A phenylalanine on a helix near the target's C-terminal end offers a greasy ring in a neighbourhood rich in acidic side chains. The target is a cysteine methyltransferase from Micrococcaceae, and the binder is a 64-residue minibinder with three helices. All the structures here, and the effect of every swap, are computed predictions rather than measurements.

Target sequence: MRTEYVEAVLELAAMVPAGTAVAYGDVAELLGAGGPRQVGSVMSHHGSAVPWWRILKANGDAPPGHEREALGLYLAEGTPLHGSYLAYQRTGEGRWRVDLAAARWAPTEEEFEQIDALAVRLERELRTLSVPTDEMSV

Starting binder: MSREELKRLKRERHAVEDPGSLEGRMKRFEIFVEALPLFFQLGEEAGIEVTEEDFFEWIRSPEQ

Co-folded model of the target and the binder:
Amino acid sequence: MRTEYVEAVLELAAMVPAGTAVAYGDVAELLGAGGPRQVGSVMSHHGSAVPWWRILKANGDAPPGHEREALGLYLAEGTPLHGSYLAYQRTGEGRWRVDLAAARWAPTEEEFEQIDALAVRLERELRTLSVPTDEMSV
Amino acid sequence: MSREELKRLKRERHAVEDPGSLEGRMKRFEIFVEALPLFFQLGEEAGIEVTEEDFFEWIRSPEQ
Repeated sequence: MRTEYVEAVLELAAMVPAGTAVAYGDVAELLGAGGPRQVGSVMSHHGSAVPWWRILKANGDAPPGHEREALGLYLAEGTPLHGSYLAYQRTGEGRWRVDLAAARWAPTEEEFEQIDALAVRLERELRTLSVPTDEMSV
Repeated sequence: MSREELKRLKRERHAVEDPGSLEGRMKRFEIFVEALPLFFQLGEEAGIEVTEEDFFEWIRSPEQ
């Protein structure tokens, strides 16, 4: 996977506000590059230094293997949740998910301008390795 | 109806003016976010397991 793509995903993840979340596909859509699987791979392999718990599957499941740590972070941030998360916190039993419909990040115009600048930069970085022939035609 | 609403959102996304502009990209993202949960809801109602990749391919496919 291109280093430039990894960096772009992580930069966008760092912008997601506390108490909100996005799906992997949302990140790919905002960047205009890759897809949900590529975003998930970046988060799994490189996500430790960013708010990784705010980027999830569309169904609201916490990142696999990190459910207890993520739950603590969601509760601290006031992230909307479904299910038996208090029972899970107490006993390790119970099913819960992020209520992604309620938690969804709705970027402001200013935030979207920053996202757009990131996406344009990424497009330029990916393009410099491949010169399109349409520049040579009239 | 989730199916009808989903088709409407896909049509609206395809119809966005100036999709390369900031305003156009914001509108397309708003539609994408609105459509995603409806896509999963429709799959659940139909008893079909769907993925984000399935949605990503569907929303970007030609209008039908």

That ring is the target's Phe112. The binder's second helix lies across it and runs past the target's Glu29 towards Ala58, while the third helix covers the target's Pro36. The starting binder is our first running best.

What happens with G20N, in the loop before the binder's second helix? No real change is expected. Neither glycine nor asparagine keeps a steady contact with the target, and the running best stays as it is.

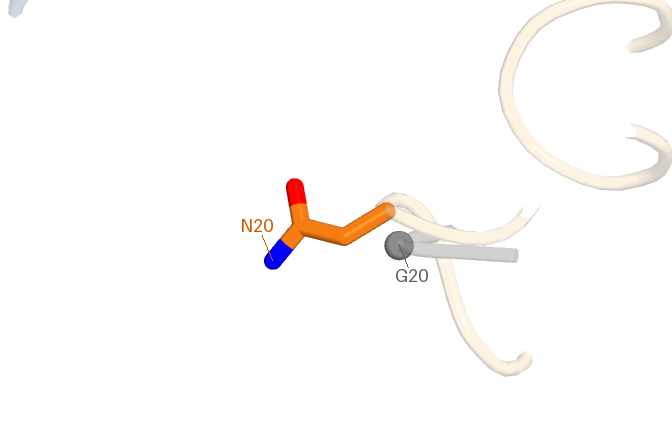
G20N, with the old residue in gray and the new in orange; target residues, blue in close-ups, are too distant to be drawn here. These views use one predicted model apiece and draw its polar contacts as dashes; some don't hold up in repeat predictions, and the text doesn't count them.

How about R60Y, on the third helix? This step is expected to make little difference. The binder's Arg60 only grazes the target's Gly34, whereas tyrosine hydrogen-bonds to the target's Glu29, and binder Phe56 gains contact with target Gly25. New contacts need not mean a better design, and the swap is left behind.

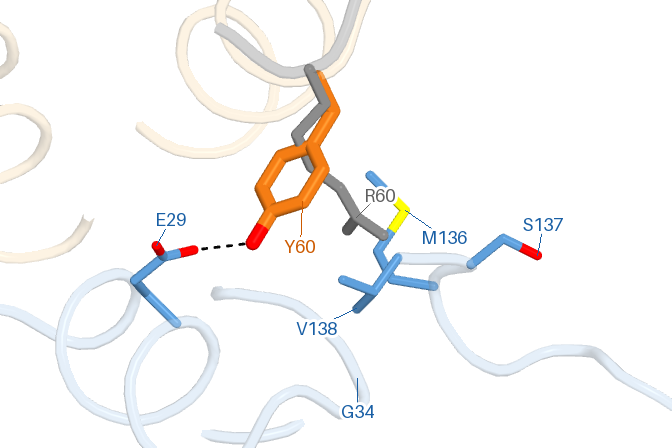
R60Y, with the target's Glu29, Gly34 and Met136 to Val138.

What do L22W and R25H do together, early in the second helix? They are expected to hurt badly. The binder's Leu22 rests on the target's Phe112 and Glu113, and its Arg25 lies against Phe112 while forming a salt bridge with target Asp116. The variant cannot be placed on the target with confidence. Tryptophan may crowd the site, or histidine may be too short to replace arginine, but this step cannot separate the two.

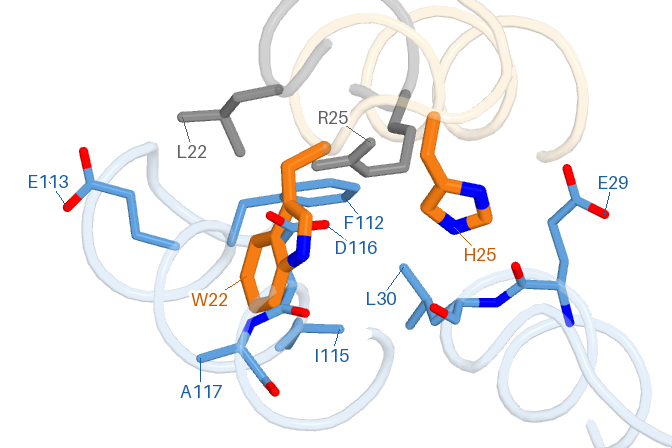
L22W and R25H laid onto the earlier pose, near the target's Leu30, Phe112, Glu113 and Asp116.

And if S21G in the loop comes with F29P in the second helix? Expect this pair to hurt greatly. The binder's Ser21 has no lasting partner, but its Phe29 nestles among the target's Asp26, Glu29, Leu30, Pro107 and Phe112. No reliable pose emerges afterwards. Proline is the likelier culprit, since it removes the ring and tends to break helices, though it is not tested alone.

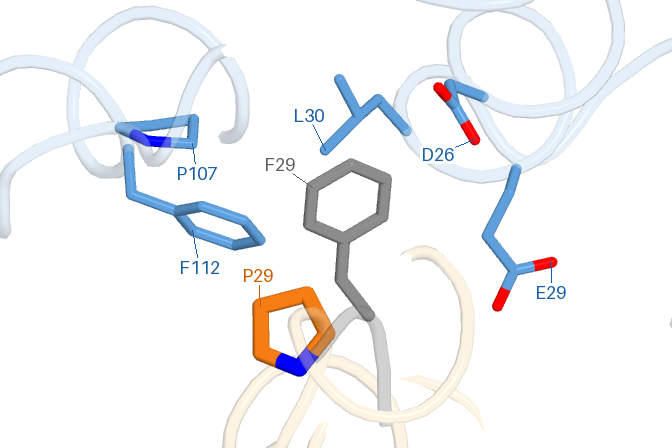
F29P laid onto the earlier pose, among the target's Asp26, Glu29, Leu30, Pro107 and Phe112.

Where do M26F on the second helix and E53L on the third take us? The step is expected to hurt. The binder's Met26 touches the target's Glu109 and Phe112, and phenylalanine keeps only Phe112. Leucine at binder position 53 sits against the target's Pro36 and Arg37, but cannot make glutamate's hydrogen bond to the Arg37 backbone. Binder Phe29 also leaves target Pro107, so the cost could have several sources.

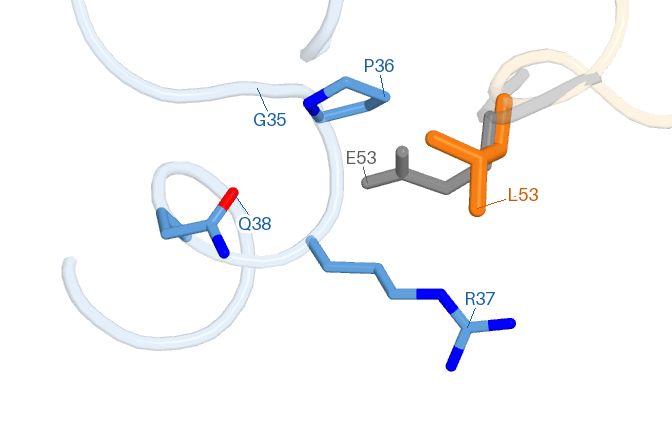
E53L beside the target's Gly35, Pro36, Arg37 and Gln38.

What about R25W with E52D? The expected result is about even. At binder position 25, tryptophan gives up the salt bridge but spreads over the target's Leu30, Phe112, Ile115 and Asp116. On the third helix, Asp52 keeps glutamate's contacts with the target's Pro36, Lys57 and Ala58, while its hydrogen bond moves from the target's Gly25 backbone to that of Ala58. Binder Arg60 gains a salt bridge to target Glu29. Gains and losses may cancel, and neither swap is kept.

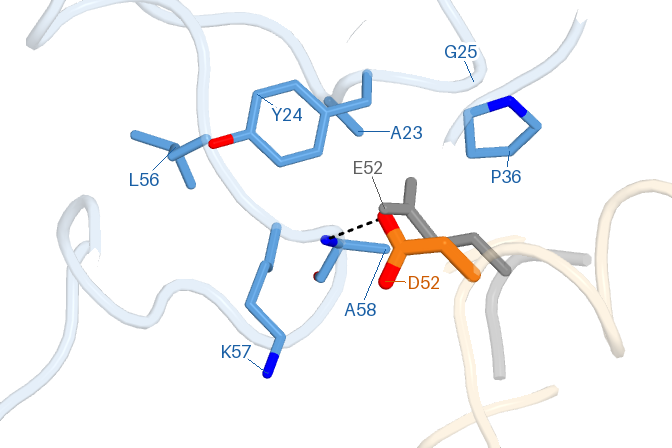
E52D, with the target's Gly25, Pro36, Lys57 and Ala58.

How does the binder take F32S with E52H? The pair is expected to hurt severely. The binder's Phe32, midway along the second helix, covers the target's Gly25 and Glu29, and its Glu52 hydrogen-bonds to the target's backbone. The variant has no trustworthy pose. Losing the hydrophobic cover, the carboxylate or both could be responsible.

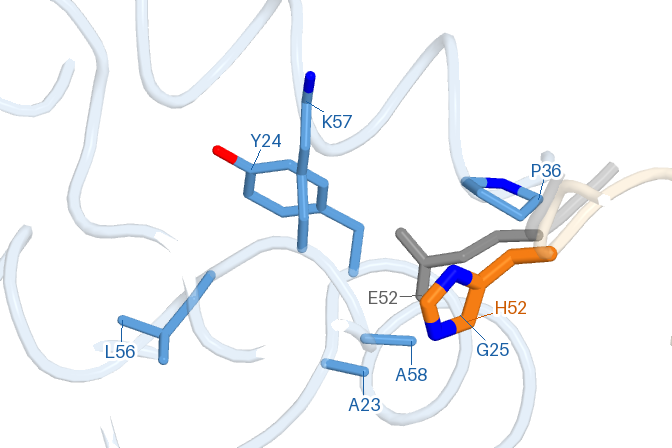
E52H laid onto the earlier pose, near the target's Gly25, Pro36, Lys57 and Ala58.

What does R25G do alone? It is expected to hurt. Glycine loses the salt bridge to the target's Asp116 and scarcely reaches Phe112, while binder Phe29 slips off target Pro107. Given the tryptophan tolerated earlier, this position seems to need a substantial side chain, and glycine may also loosen the helix.

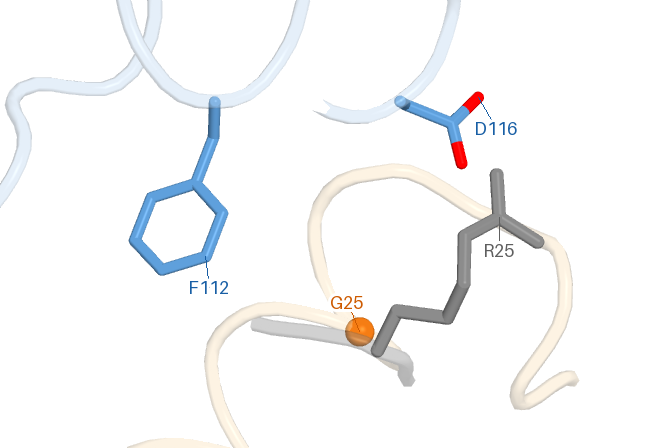
R25G opposite the target's Phe112 and Asp116.

What comes of M26R with L36I, both on the second helix? This step is expected to help, and it replaces the starting binder as the running best. The binder's Arg26 stays on the target's Phe112 and trades methionine's contact with Glu109 for a hydrogen bond to the target's Thr108 backbone. Binder Leu36 rests on target Ala58, whereas isoleucine only brushes the target's Asp26 and Arg104. This step alone cannot assign the credit.

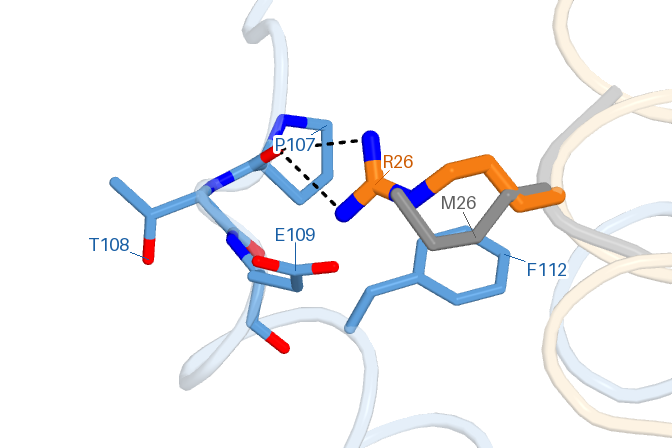
M26R, with the target's Pro107, Thr108, Glu109 and Phe112.

What if R26M follows, with the binder's Ile36 left in place? The reversal is expected to hurt. Methionine regains the target's Glu109 but loses the bond to Thr108, and binder Arg25 comes off target Phe112. This isolates a benefit from Arg26, which stays. Plausibly its long stem suits the ring while its charged tip suits the polar, acidic surroundings.

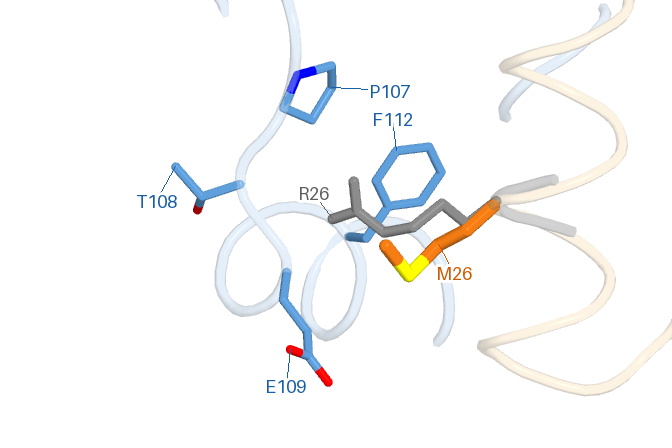
R26M, with the target's Pro107, Thr108, Glu109 and Phe112.

How does F40L fare, late in the second helix? It is expected to hurt, and is set aside. Both side chains only skim the target's Ala58, so the local contacts do not explain the result. Farther off, binder Arg26 loses its bond to target Thr108, which may contribute.

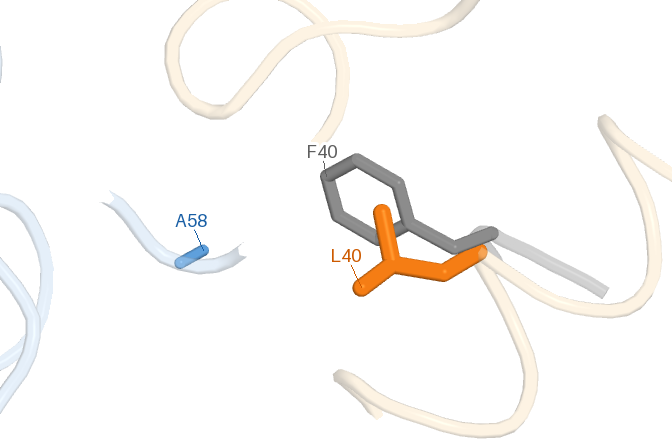
F40L beside the target's Ala58.

What would you predict for F29R? This swap is expected to hurt a great deal. Arginine still lies against the target's Glu29, Leu30 and Phe112, and even forms a salt bridge with its Asp26. But it brings a positive charge close to the target's Arg104, and binder Arg26 loses its bond to target Thr108. The hollow probably suits an uncharged ring better, and the binder keeps Phe29.

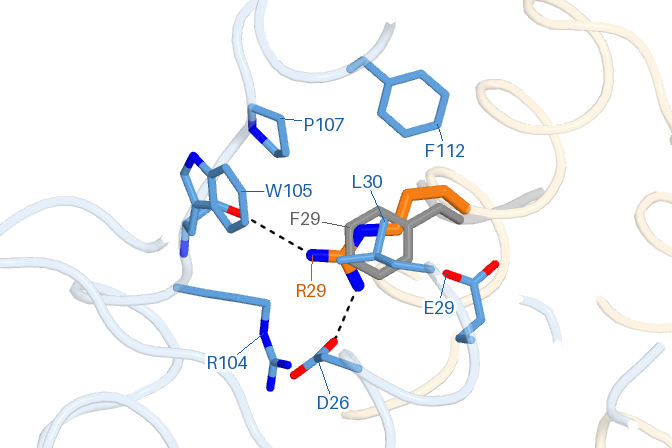
F29R among the target's Asp26, Glu29, Leu30, Arg104 and Phe112.

And F32I together with F40L? The pair is expected to help, and both swaps enter the running best. Binder Ile32 keeps the target's Glu29 but releases Gly25, and binder Leu40 settles on target Ala58. Elsewhere, the binder's Leu22 backbone hydrogen-bonds to target Asp116, and its Arg25 both leans on target Leu30 and bonds to that residue's backbone. Some contacts go, including the bond from binder Arg26 to target Thr108. Since F40L alone is unfavorable, F32I appears to make the difference, perhaps because a smaller side chain lets the helix reseat.

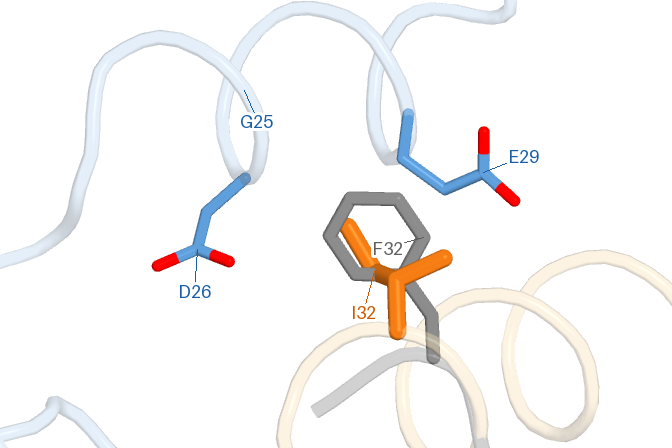
F32I, with the target's Gly25, Asp26 and Glu29.

What does I36T bring? It is expected to help, and is carried forward. Isoleucine lightly touches the target's Asp26 and Ala58, threonine just grazes Ala58, and binder Leu40 gains contact with target Asn59. The contacts explain little, though a smaller, polar residue may suit a position so loosely covered by the target.

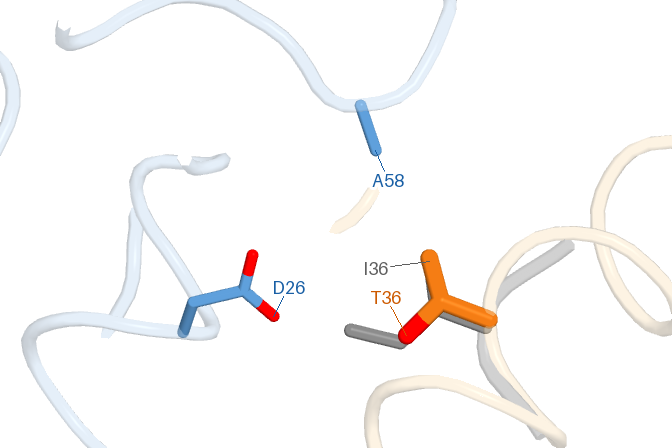
I36T near the target's Asp26 and Ala58.

How does E52F play out on the third helix? Expect it to hurt heavily. In the running best, Glu52 hydrogen-bonds to the backbone of the target's Gly25 and Ala58 and lies against its Pro36. With phenylalanine, the binder's placement becomes uncertain. A bulky ring cannot make those bonds, which suggests that the site favors a carboxylate, in keeping with the aspartate and histidine variants.

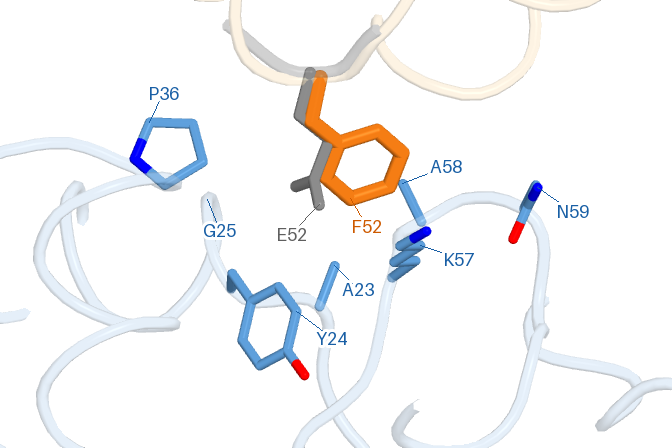
E52F laid onto the earlier pose, near the target's Gly25, Pro36, Ala58 and Asn59.

What follows from R28Y with V33Q, in the middle of the second helix? Together they are expected to hurt sharply, and neither is kept. Binder position 28 still touches the target's Glu29, and position 33 its Arg104. Binder Arg25 loses its bond to the target's Leu30 backbone, while binder Arg60 gains a salt bridge to target Glu29. These shifts hardly explain so large a drop. Removing a positive charge beside an acid, or replacing a compact hydrophobic residue, might matter.

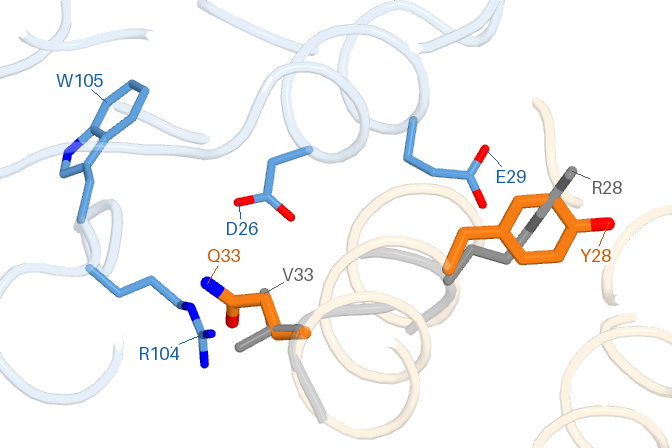
V33Q and R28Y, with the target's Asp26, Glu29, Arg104 and Trp105.

The best design of the series carries M26R, F32I, L36T and F40L relative to the start. It is predicted to be far better than the starting binder, with a confidently modelled interface.

Final binder: MSREELKRLKRERHAVEDPGSLEGRRKRFEIIVEATPLFLQLGEEAGIEVTEEDFFEWIRSPEQ

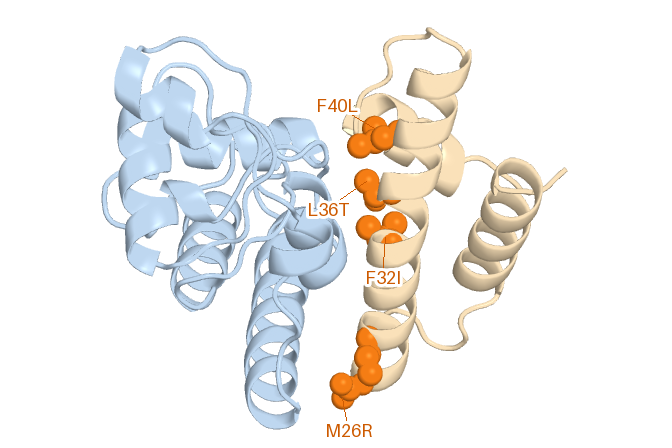
The whole final complex, with the target in pale blue, the binder in pale orange and the side chains that differ from the start as orange spheres.

So what does this target want from a binder? Around the target's Phe112, the predictions favor phenylalanine at binder position 29, arginine at 26, and a large side chain at 25, where arginine also reaches the target's Leu30 and Asp116. On the third helix, they favor an acid at 52 to bond with the target's backbone, with binder Glu53 and Phe56 meeting the target's Arg37 and Pro36. Along the second helix, they favor isoleucine at 32 and threonine at 36, with leucine at 40 faring well only alongside Ile32.

They disfavor glycine at binder position 25, arginine at 29 and phenylalanine at 52. On the weaker evidence of paired swaps, they also favor keeping proline out of position 29 and leaving the binder's Leu22, Arg28, Val33 and Glu53 as they are.